The target is a STAS domain-containing protein from Streptomyces. The site is a largely helical surface with adjoining loops, where nonpolar side chains lie among small polar ones and exposed backbone.

Target sequence: MSLDEAVAGCSRHTGRRRLPAAEQPTQAQYEAHGAWVVSARGAYDMNSVEPLADALKDAAEKSPKVVLDASGITFADSTLLSLLILTHQATDFRVAAPTWQVMRLMQLTGVDAFLKVRATVEEAATA

The binder is a nanobody (VHH), which starts as: EVQLVESGGGLVQAGGSLRLSCAASGFLVPYDIMGWYRQAPGKQRVVVASILPDGGTYYSNSVKGRFTISRDNAKNTVYLQMNSLKPEDTAVYYCAKVVFDVGGGSWDPYLYWGQGTQVTVSS

All structures and outcomes here are computed rather than measured, so read every effect on binding as a prediction. Numbering runs sequentially along each chain and follows no antibody scheme. Each round makes one swap in the template, meaning the best binder so far.

## Round 1: Gly56→Leu

Q: The binder's Gly56, in CDR2, has no lasting contact with the target. Does Gly56→Leu help or harm predicted binding?

A: It helps greatly, and this variant becomes the template. Leu56 rests against the target's Ser82, Ile85 and Leu86. The binder shifts, and its Tyr58 gains packing and hydrogen bonds with target Thr109, while its Ser50 stops packing there. Leucine probably covers a mostly nonpolar stretch of helix that glycine, with no side chain, leaves exposed.

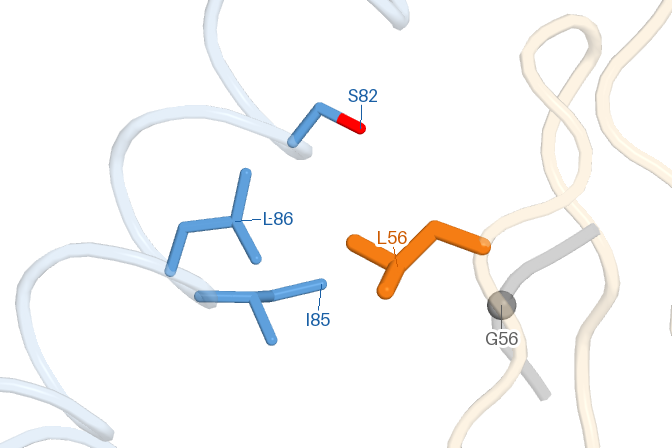
Gly56→Leu beside target Ser82, Ile85 and Leu86, with the old residue in gray, the new one in orange and the target's residues in blue. These views use one predicted model apiece and draw its polar contacts as dashes; the text goes by what most predictions agree on, which may be fewer bonds.

## Round 2: Leu111→Phe

Q: The binder's Leu111, in CDR3, lies against target Leu108. Would Leu111→Phe disrupt binding?

A: Yes, predicted binding is severely disrupted, and the template keeps leucine. The variant cannot be placed reliably on the target, so its contacts are unknown. Both side chains are nonpolar, which suggests that the trouble is the ring's size or shape.

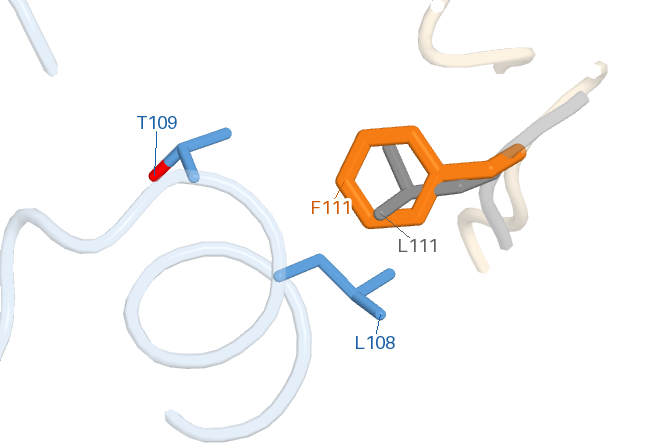
Leu111→Phe near target Leu108 and Thr109, with the variant laid onto the template's pose.

## Round 3: Val98→Gly

Q: The binder's Val98, in CDR3, only grazes target Leu105 and Thr109. How does Val98→Gly look for binding?

A: Very poor: modelled binding deteriorates sharply, so valine stays. No dependable pose emerges, and such faint contacts hardly explain so large a loss. Valine may brace CDR3 from within, whereas glycine would leave a gap and loosen the backbone.

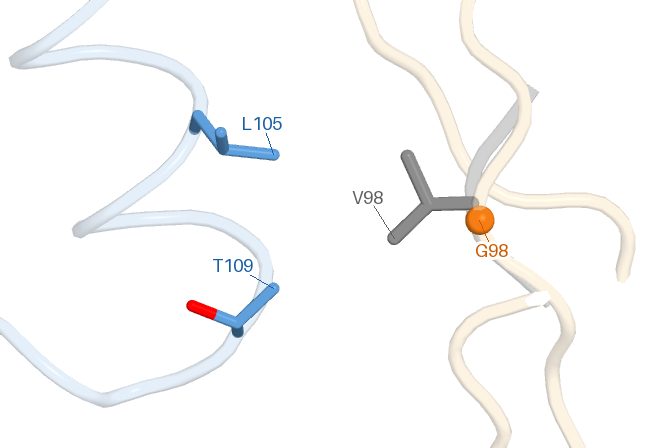
Val98→Gly near target Leu105 and Thr109, with the variant superimposed on the template's pose.

## Round 4: Leu111→Trp

Q: True or false: Leu111→Trp, at the CDR3 position that meets target Leu108, would cost the binder some of its binding.

A: True, much of the predicted binding is lost, and the template is unchanged. How this variant would sit on the target is uncertain. Tryptophan is larger still than phenylalanine, supporting the idea that this spot accommodates leucine better than a rigid aromatic ring.

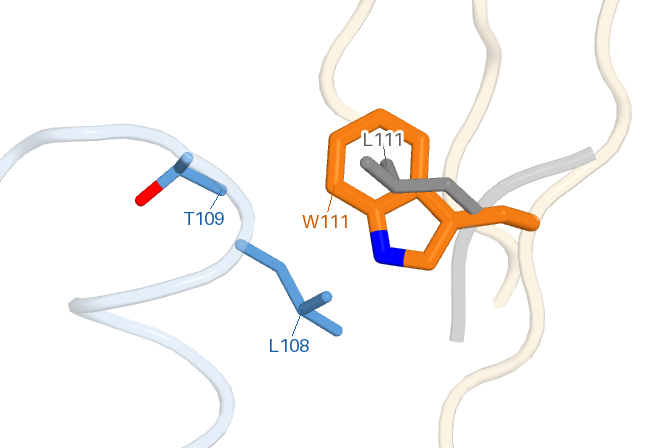
Leu111→Trp near target Leu108 and Thr109, with the variant placed in the template's pose.

## Round 5: Phe100→Pro

Q: The binder's Phe100, in CDR3, nestles against target Phe75, Asp77 and Leu105. Would one expect the Phe100→Pro variant to bind less well than the template?

A: Yes, far weaker binding is expected, and the swap is dropped. Pro100 keeps no stable hold on the target, and the binder moves. Its Tyr58 loses contact with target Ile85 and its hydrogen bonds to target Thr109. New contacts, from Tyr58 to target Gly110 and from binder Trp107 to target Thr74 and Ala76, evidently do not compensate. The missing ring and proline's constraint on the backbone may both contribute.

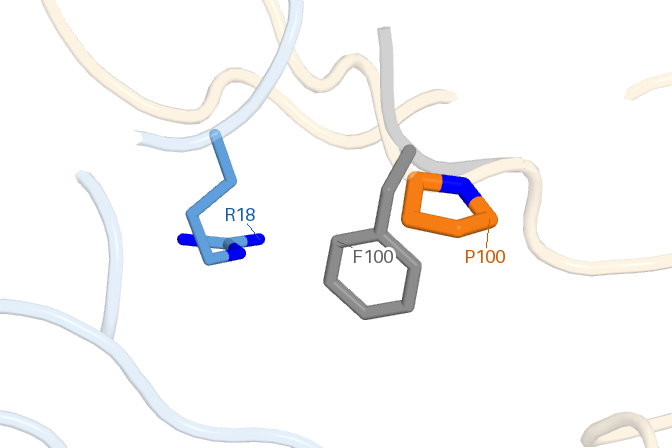
Phe100→Pro with target Arg18, showing the template laid onto the variant's pose.

## Round 6: Pro109→Ile

Q: The binder's Pro109, in CDR3, touches target Trp100, Arg104, Leu105 and Leu108. Is Pro109→Ile predicted to help or harm binding?

A: Neither, really, so the template keeps proline. Ile109 holds the same partners except target Trp100. Elsewhere, binder Trp107 gains packing with target Gln101, while binder Ile33 and Asp108 lose target Thr109 and Trp100, respectively. Nonpolar coverage of this helix seems to matter more than proline's rigidity.

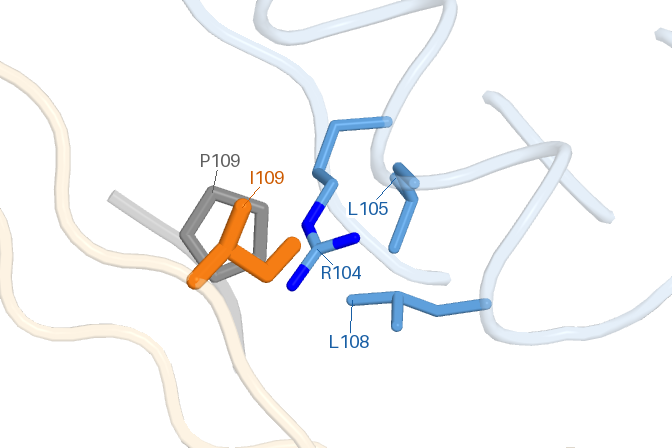
Pro109→Ile beside target Arg104, Leu105 and Leu108, with the template overlaid on the variant's pose.

## Round 7: Tyr58→Val

Q: The binder's Tyr58, in CDR2, contacts the target's Ile85, Thr109, Val111 and Phe114, and hydrogen-bonds to that threonine's backbone and side chain. Would Tyr58→Val disrupt binding?

A: No, it enhances predicted binding, and Val58 joins Leu56 in the template. Valine fits against target Gly110, Val111 and Phe114, and binder Ser50 again packs against target Thr109. A compact nonpolar group probably suits this patch better. Tyrosine's hydrogen bonds may have added little, since polar groups must give up bonds to water to form them.

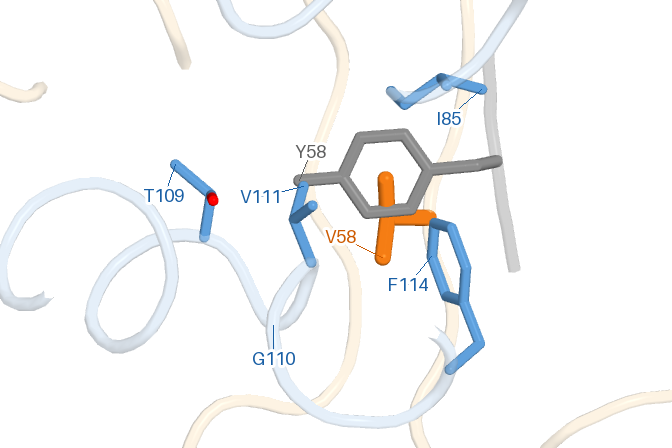
Tyr58→Val among target Ile85, Thr109, Gly110, Val111 and Phe114.

## Round 8: Phe100→His

Q: How does Phe100→His look for binding, given that this CDR3 ring lies against target Phe75, Asp77 and Leu105?

A: Unremarkable, with computed binding about the same, so phenylalanine remains. His100 keeps target Phe75 and Asp77 but not Leu105. In a shifted pose, binder Val102 reaches target Phe75, and binder Trp107 reaches the target's Thr74 and Val102. Binder Asp108 and Pro109 lose target Trp100 and Leu108, respectively. Set beside the proline result, this suggests that a flat ring is useful here, even a fairly polar one.

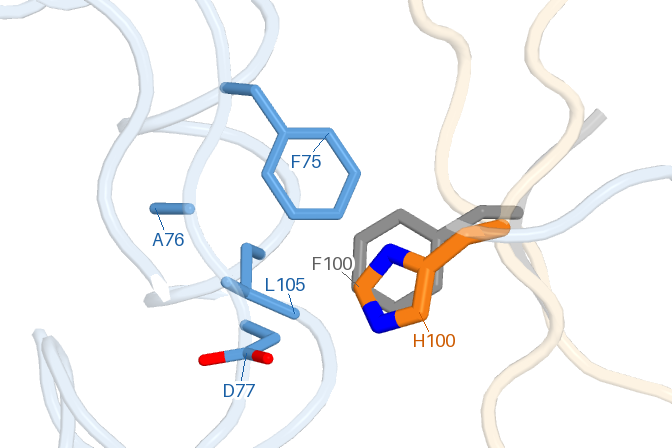
Phe100→His beside target Phe75, Ala76, Asp77 and Leu105, with the template laid onto the variant's pose.

## Round 9: Ser50→Thr

Q: The binder's Ser50, in CDR2, touches target Thr109 and hydrogen-bonds to its backbone. True or false: Ser50→Thr would cost some binding.

A: False; predicted binding is retained at about the same level, and the template keeps serine. Thr50 makes both of the same interactions. The shared hydroxyl likely does the work, with the added methyl making little difference.

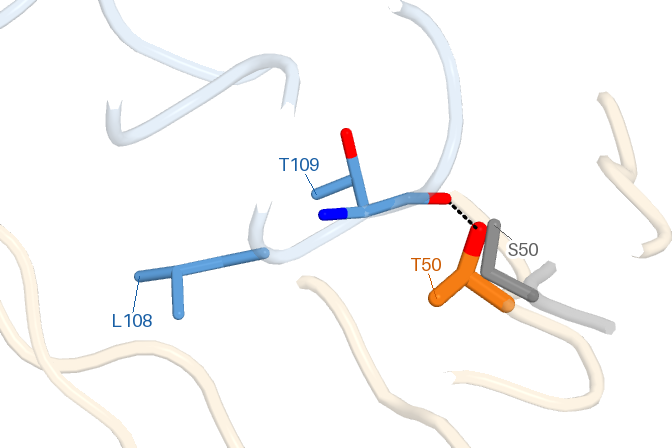
Ser50→Thr next to target Leu108 and Thr109.

## Round 10: Tyr110→Leu

Q: The binder's Tyr110, in CDR3, just brushes target Leu108. Would one anticipate weaker binding from Tyr110→Leu?

A: No, comparable binding is predicted, and the template stands. Leu110 is similarly peripheral, although the binder shifts and its Pro109 loses contact with target Leu108. Position 110 appears to contribute little directly to the interface.

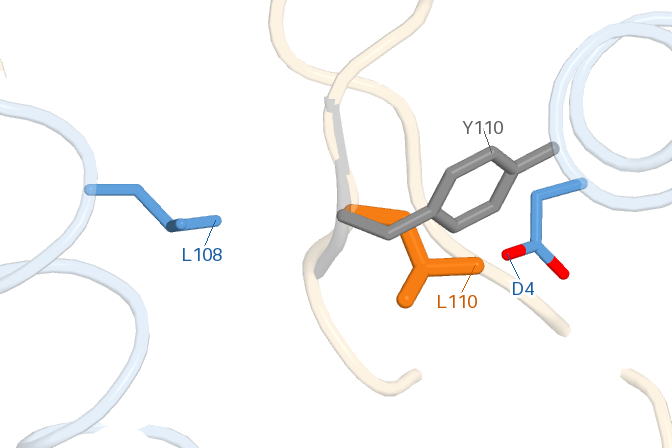
Tyr110→Leu with target Asp4 and Leu108, showing the template superimposed on the variant's pose.

## Round 11: Val58→Ala

Q: The binder's Val58, in CDR2, meets target Gly110, Val111 and Phe114. Does Val58→Ala help or harm modelled binding?

A: Neither to any clear degree, so valine is carried forward. Ala58 touches only target Val111, while Val47 in the binder's framework picks up target Thr109. Being small and nonpolar may count for more here than reaching every neighbor.

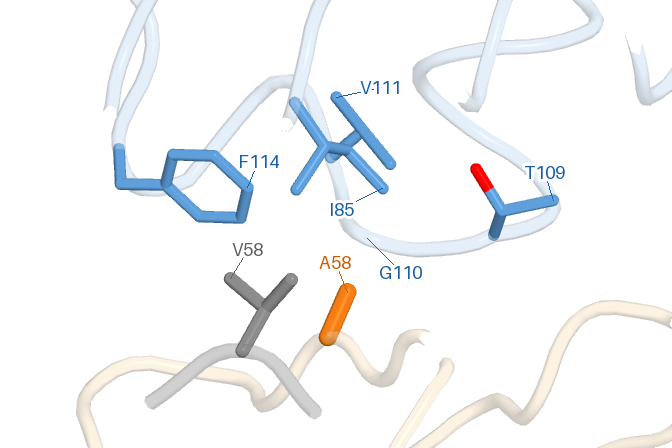
Val58→Ala among target Ile85, Thr109, Gly110, Val111 and Phe114.

## Round 12: Ile33→Tyr

Q: The binder's Ile33, in CDR1, sits against target Ser78 and Thr109. Would Ile33→Tyr disrupt binding?

A: Yes, predicted binding suffers, and isoleucine stays. Tyr33 keeps only target Thr109, and the binder repositions. Its Val98 and Trp107 gain target Leu105 and Leu19, respectively, but its Ser50 stops packing against target Thr109 and its Val58 loses target Gly110 and Val111. The longer side chain probably nudges CDR2 out of its close fit.

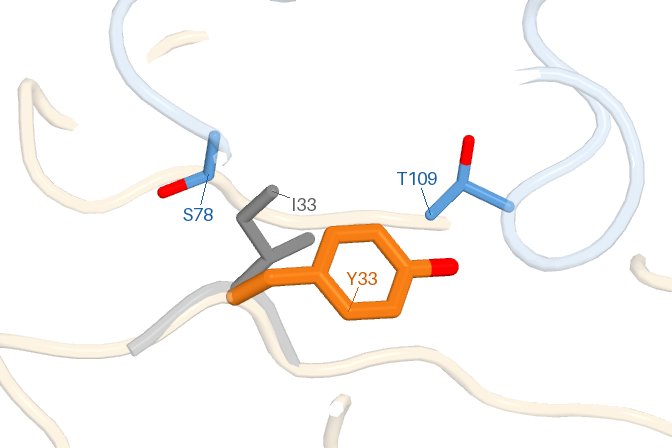
Ile33→Tyr beside target Ser78 and Thr109, with the template overlaid on the variant's pose.

## Round 13: Leu111→Phe with Val58

Q: The template now carries Val58, and its CDR3 Leu111 still leans on target Leu108. How does Leu111→Phe look in this setting?

A: Very poor; computed binding falls steeply, and the swap is set aside. Phe111 does reach target Leu108, but the pose changes and binder Asp108 parts from target Trp100. These modest contact changes do not fully explain the drop, though an ill-fitting ring is consistent with both earlier swaps here.

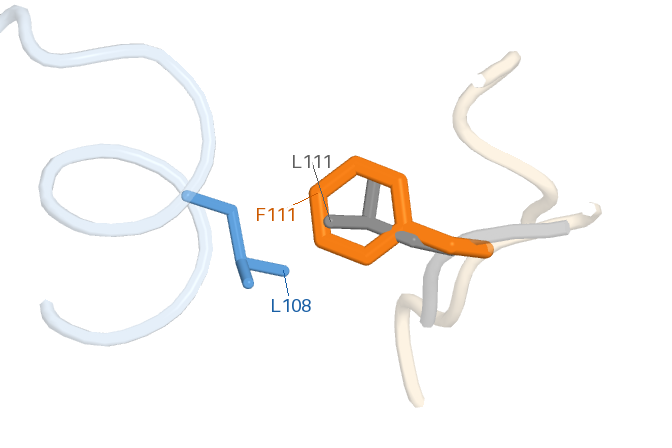
Leu111→Phe beside target Leu108, with the template laid onto the variant's pose.

## Round 14: Val58→His

Q: True or false: Val58→His, at the CDR2 position touching target Gly110, Val111 and Phe114, would cost some binding.

A: True, binding is predicted to weaken, so the template retains valine. His58 reaches only target Phe114, and binder Ser50 loses its packing against target Thr109. That packing is also absent from the earlier template with Leu56 and Tyr58, hinting that a bulky, partly polar ring holds this part of CDR2 away from the target.

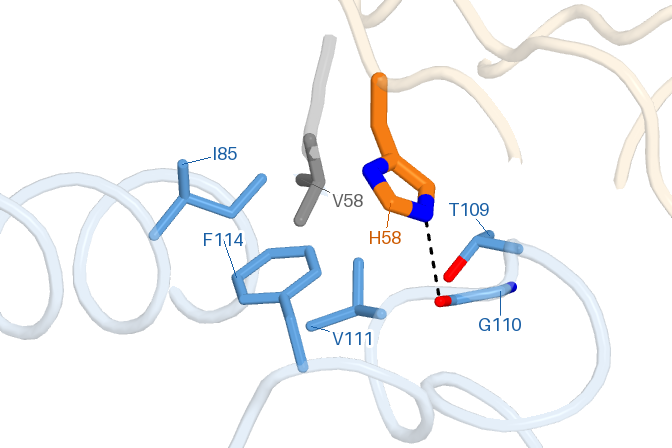
Val58→His among target Ile85, Thr109, Gly110, Val111 and Phe114.

## Round 15: Leu56→His

Q: The binder's Leu56, in CDR2, covers target Ser82, Ile85 and Leu86. Should the Leu56→His variant bind less well than the template?

A: No, similar binding is expected, and leucine remains in place. His56 lets go of target Ser82 but still covers target Ile85 and Leu86. The advantage over glycine therefore seems to come from reaching this nonpolar pair, which either side chain can do.

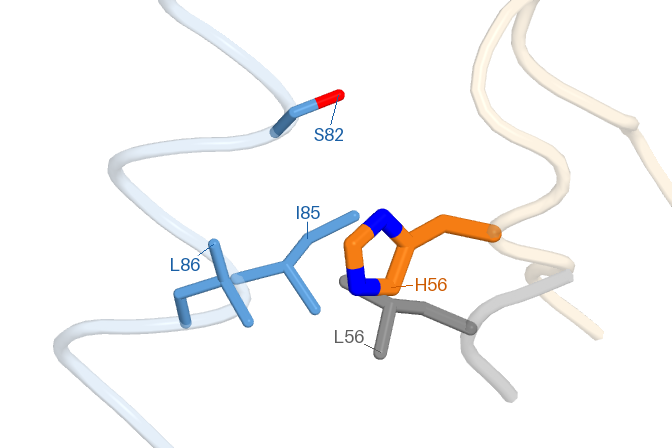
Leu56→His beside target Ser82, Ile85 and Leu86.

## Round 16: Leu52→Ser

Q: The binder's Leu52, in CDR2, presses against target Leu81 and Ser82. Does Leu52→Ser help or harm predicted binding?

A: It harms it badly, and the template is kept. Ser52 makes only a glancing contact with target Ser82, and the binder shifts. Serine is probably too short and polar to replace the hydrophobic contact with target Leu81.

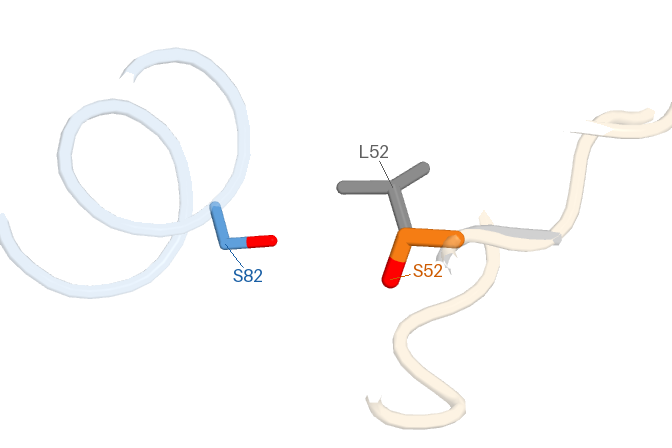
Leu52→Ser near target Ser82, with the template superimposed on the variant's pose.

## The best design and what the target favors

The best design of the series carries Gly56→Leu + Tyr58→Val. It is predicted to bind far better than the start, with a confidently modelled interface.

Its sequence: EVQLVESGGGLVQAGGSLRLSCAASGFLVPYDIMGWYRQAPGKQRVVVASILPDGLTVYSNSVKGRFTISRDNAKNTVYLQMNSLKPEDTAVYYCAKVVFDVGGGSWDPYLYWGQGTQVTVSS

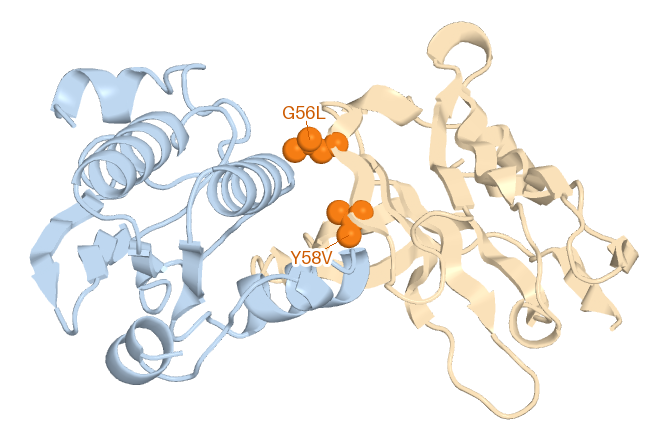
The whole final complex, with the target in pale blue, the binder in pale orange and the side chains from Gly56→Leu + Tyr58→Val as orange spheres.

In CDR2, the predictions favor side chains sized to each patch. Binder position 56 needs enough reach to cover target Ile85 and Leu86, which leucine or histidine supplies. Position 58 does best with a small nonpolar residue, valine or alanine, against target Val111. Position 52 favors leucine against target Leu81, and either serine or threonine at position 50 provides a hydrogen bond to the backbone of target Thr109.

In the other loops, the predictions favor isoleucine at binder position 33, valine at 98, a flat ring at 100 against target Phe75, and leucine at 111 against target Leu108. Binder positions 109 and 110 are more forgiving, accepting isoleucine and leucine, respectively. The modelled hydrogen bonds from binder Tyr37 and Asp54, to the target's Leu108 backbone and Ser82, are not tested by any swap.

The predictions argue against aromatic rings at binder position 111, tyrosine at 33, tyrosine or histidine at 58, and proline at 100. They also disfavor too little side chain: serine at 52, glycine at 56, and glycine at 98, even though the valine there scarcely meets the target.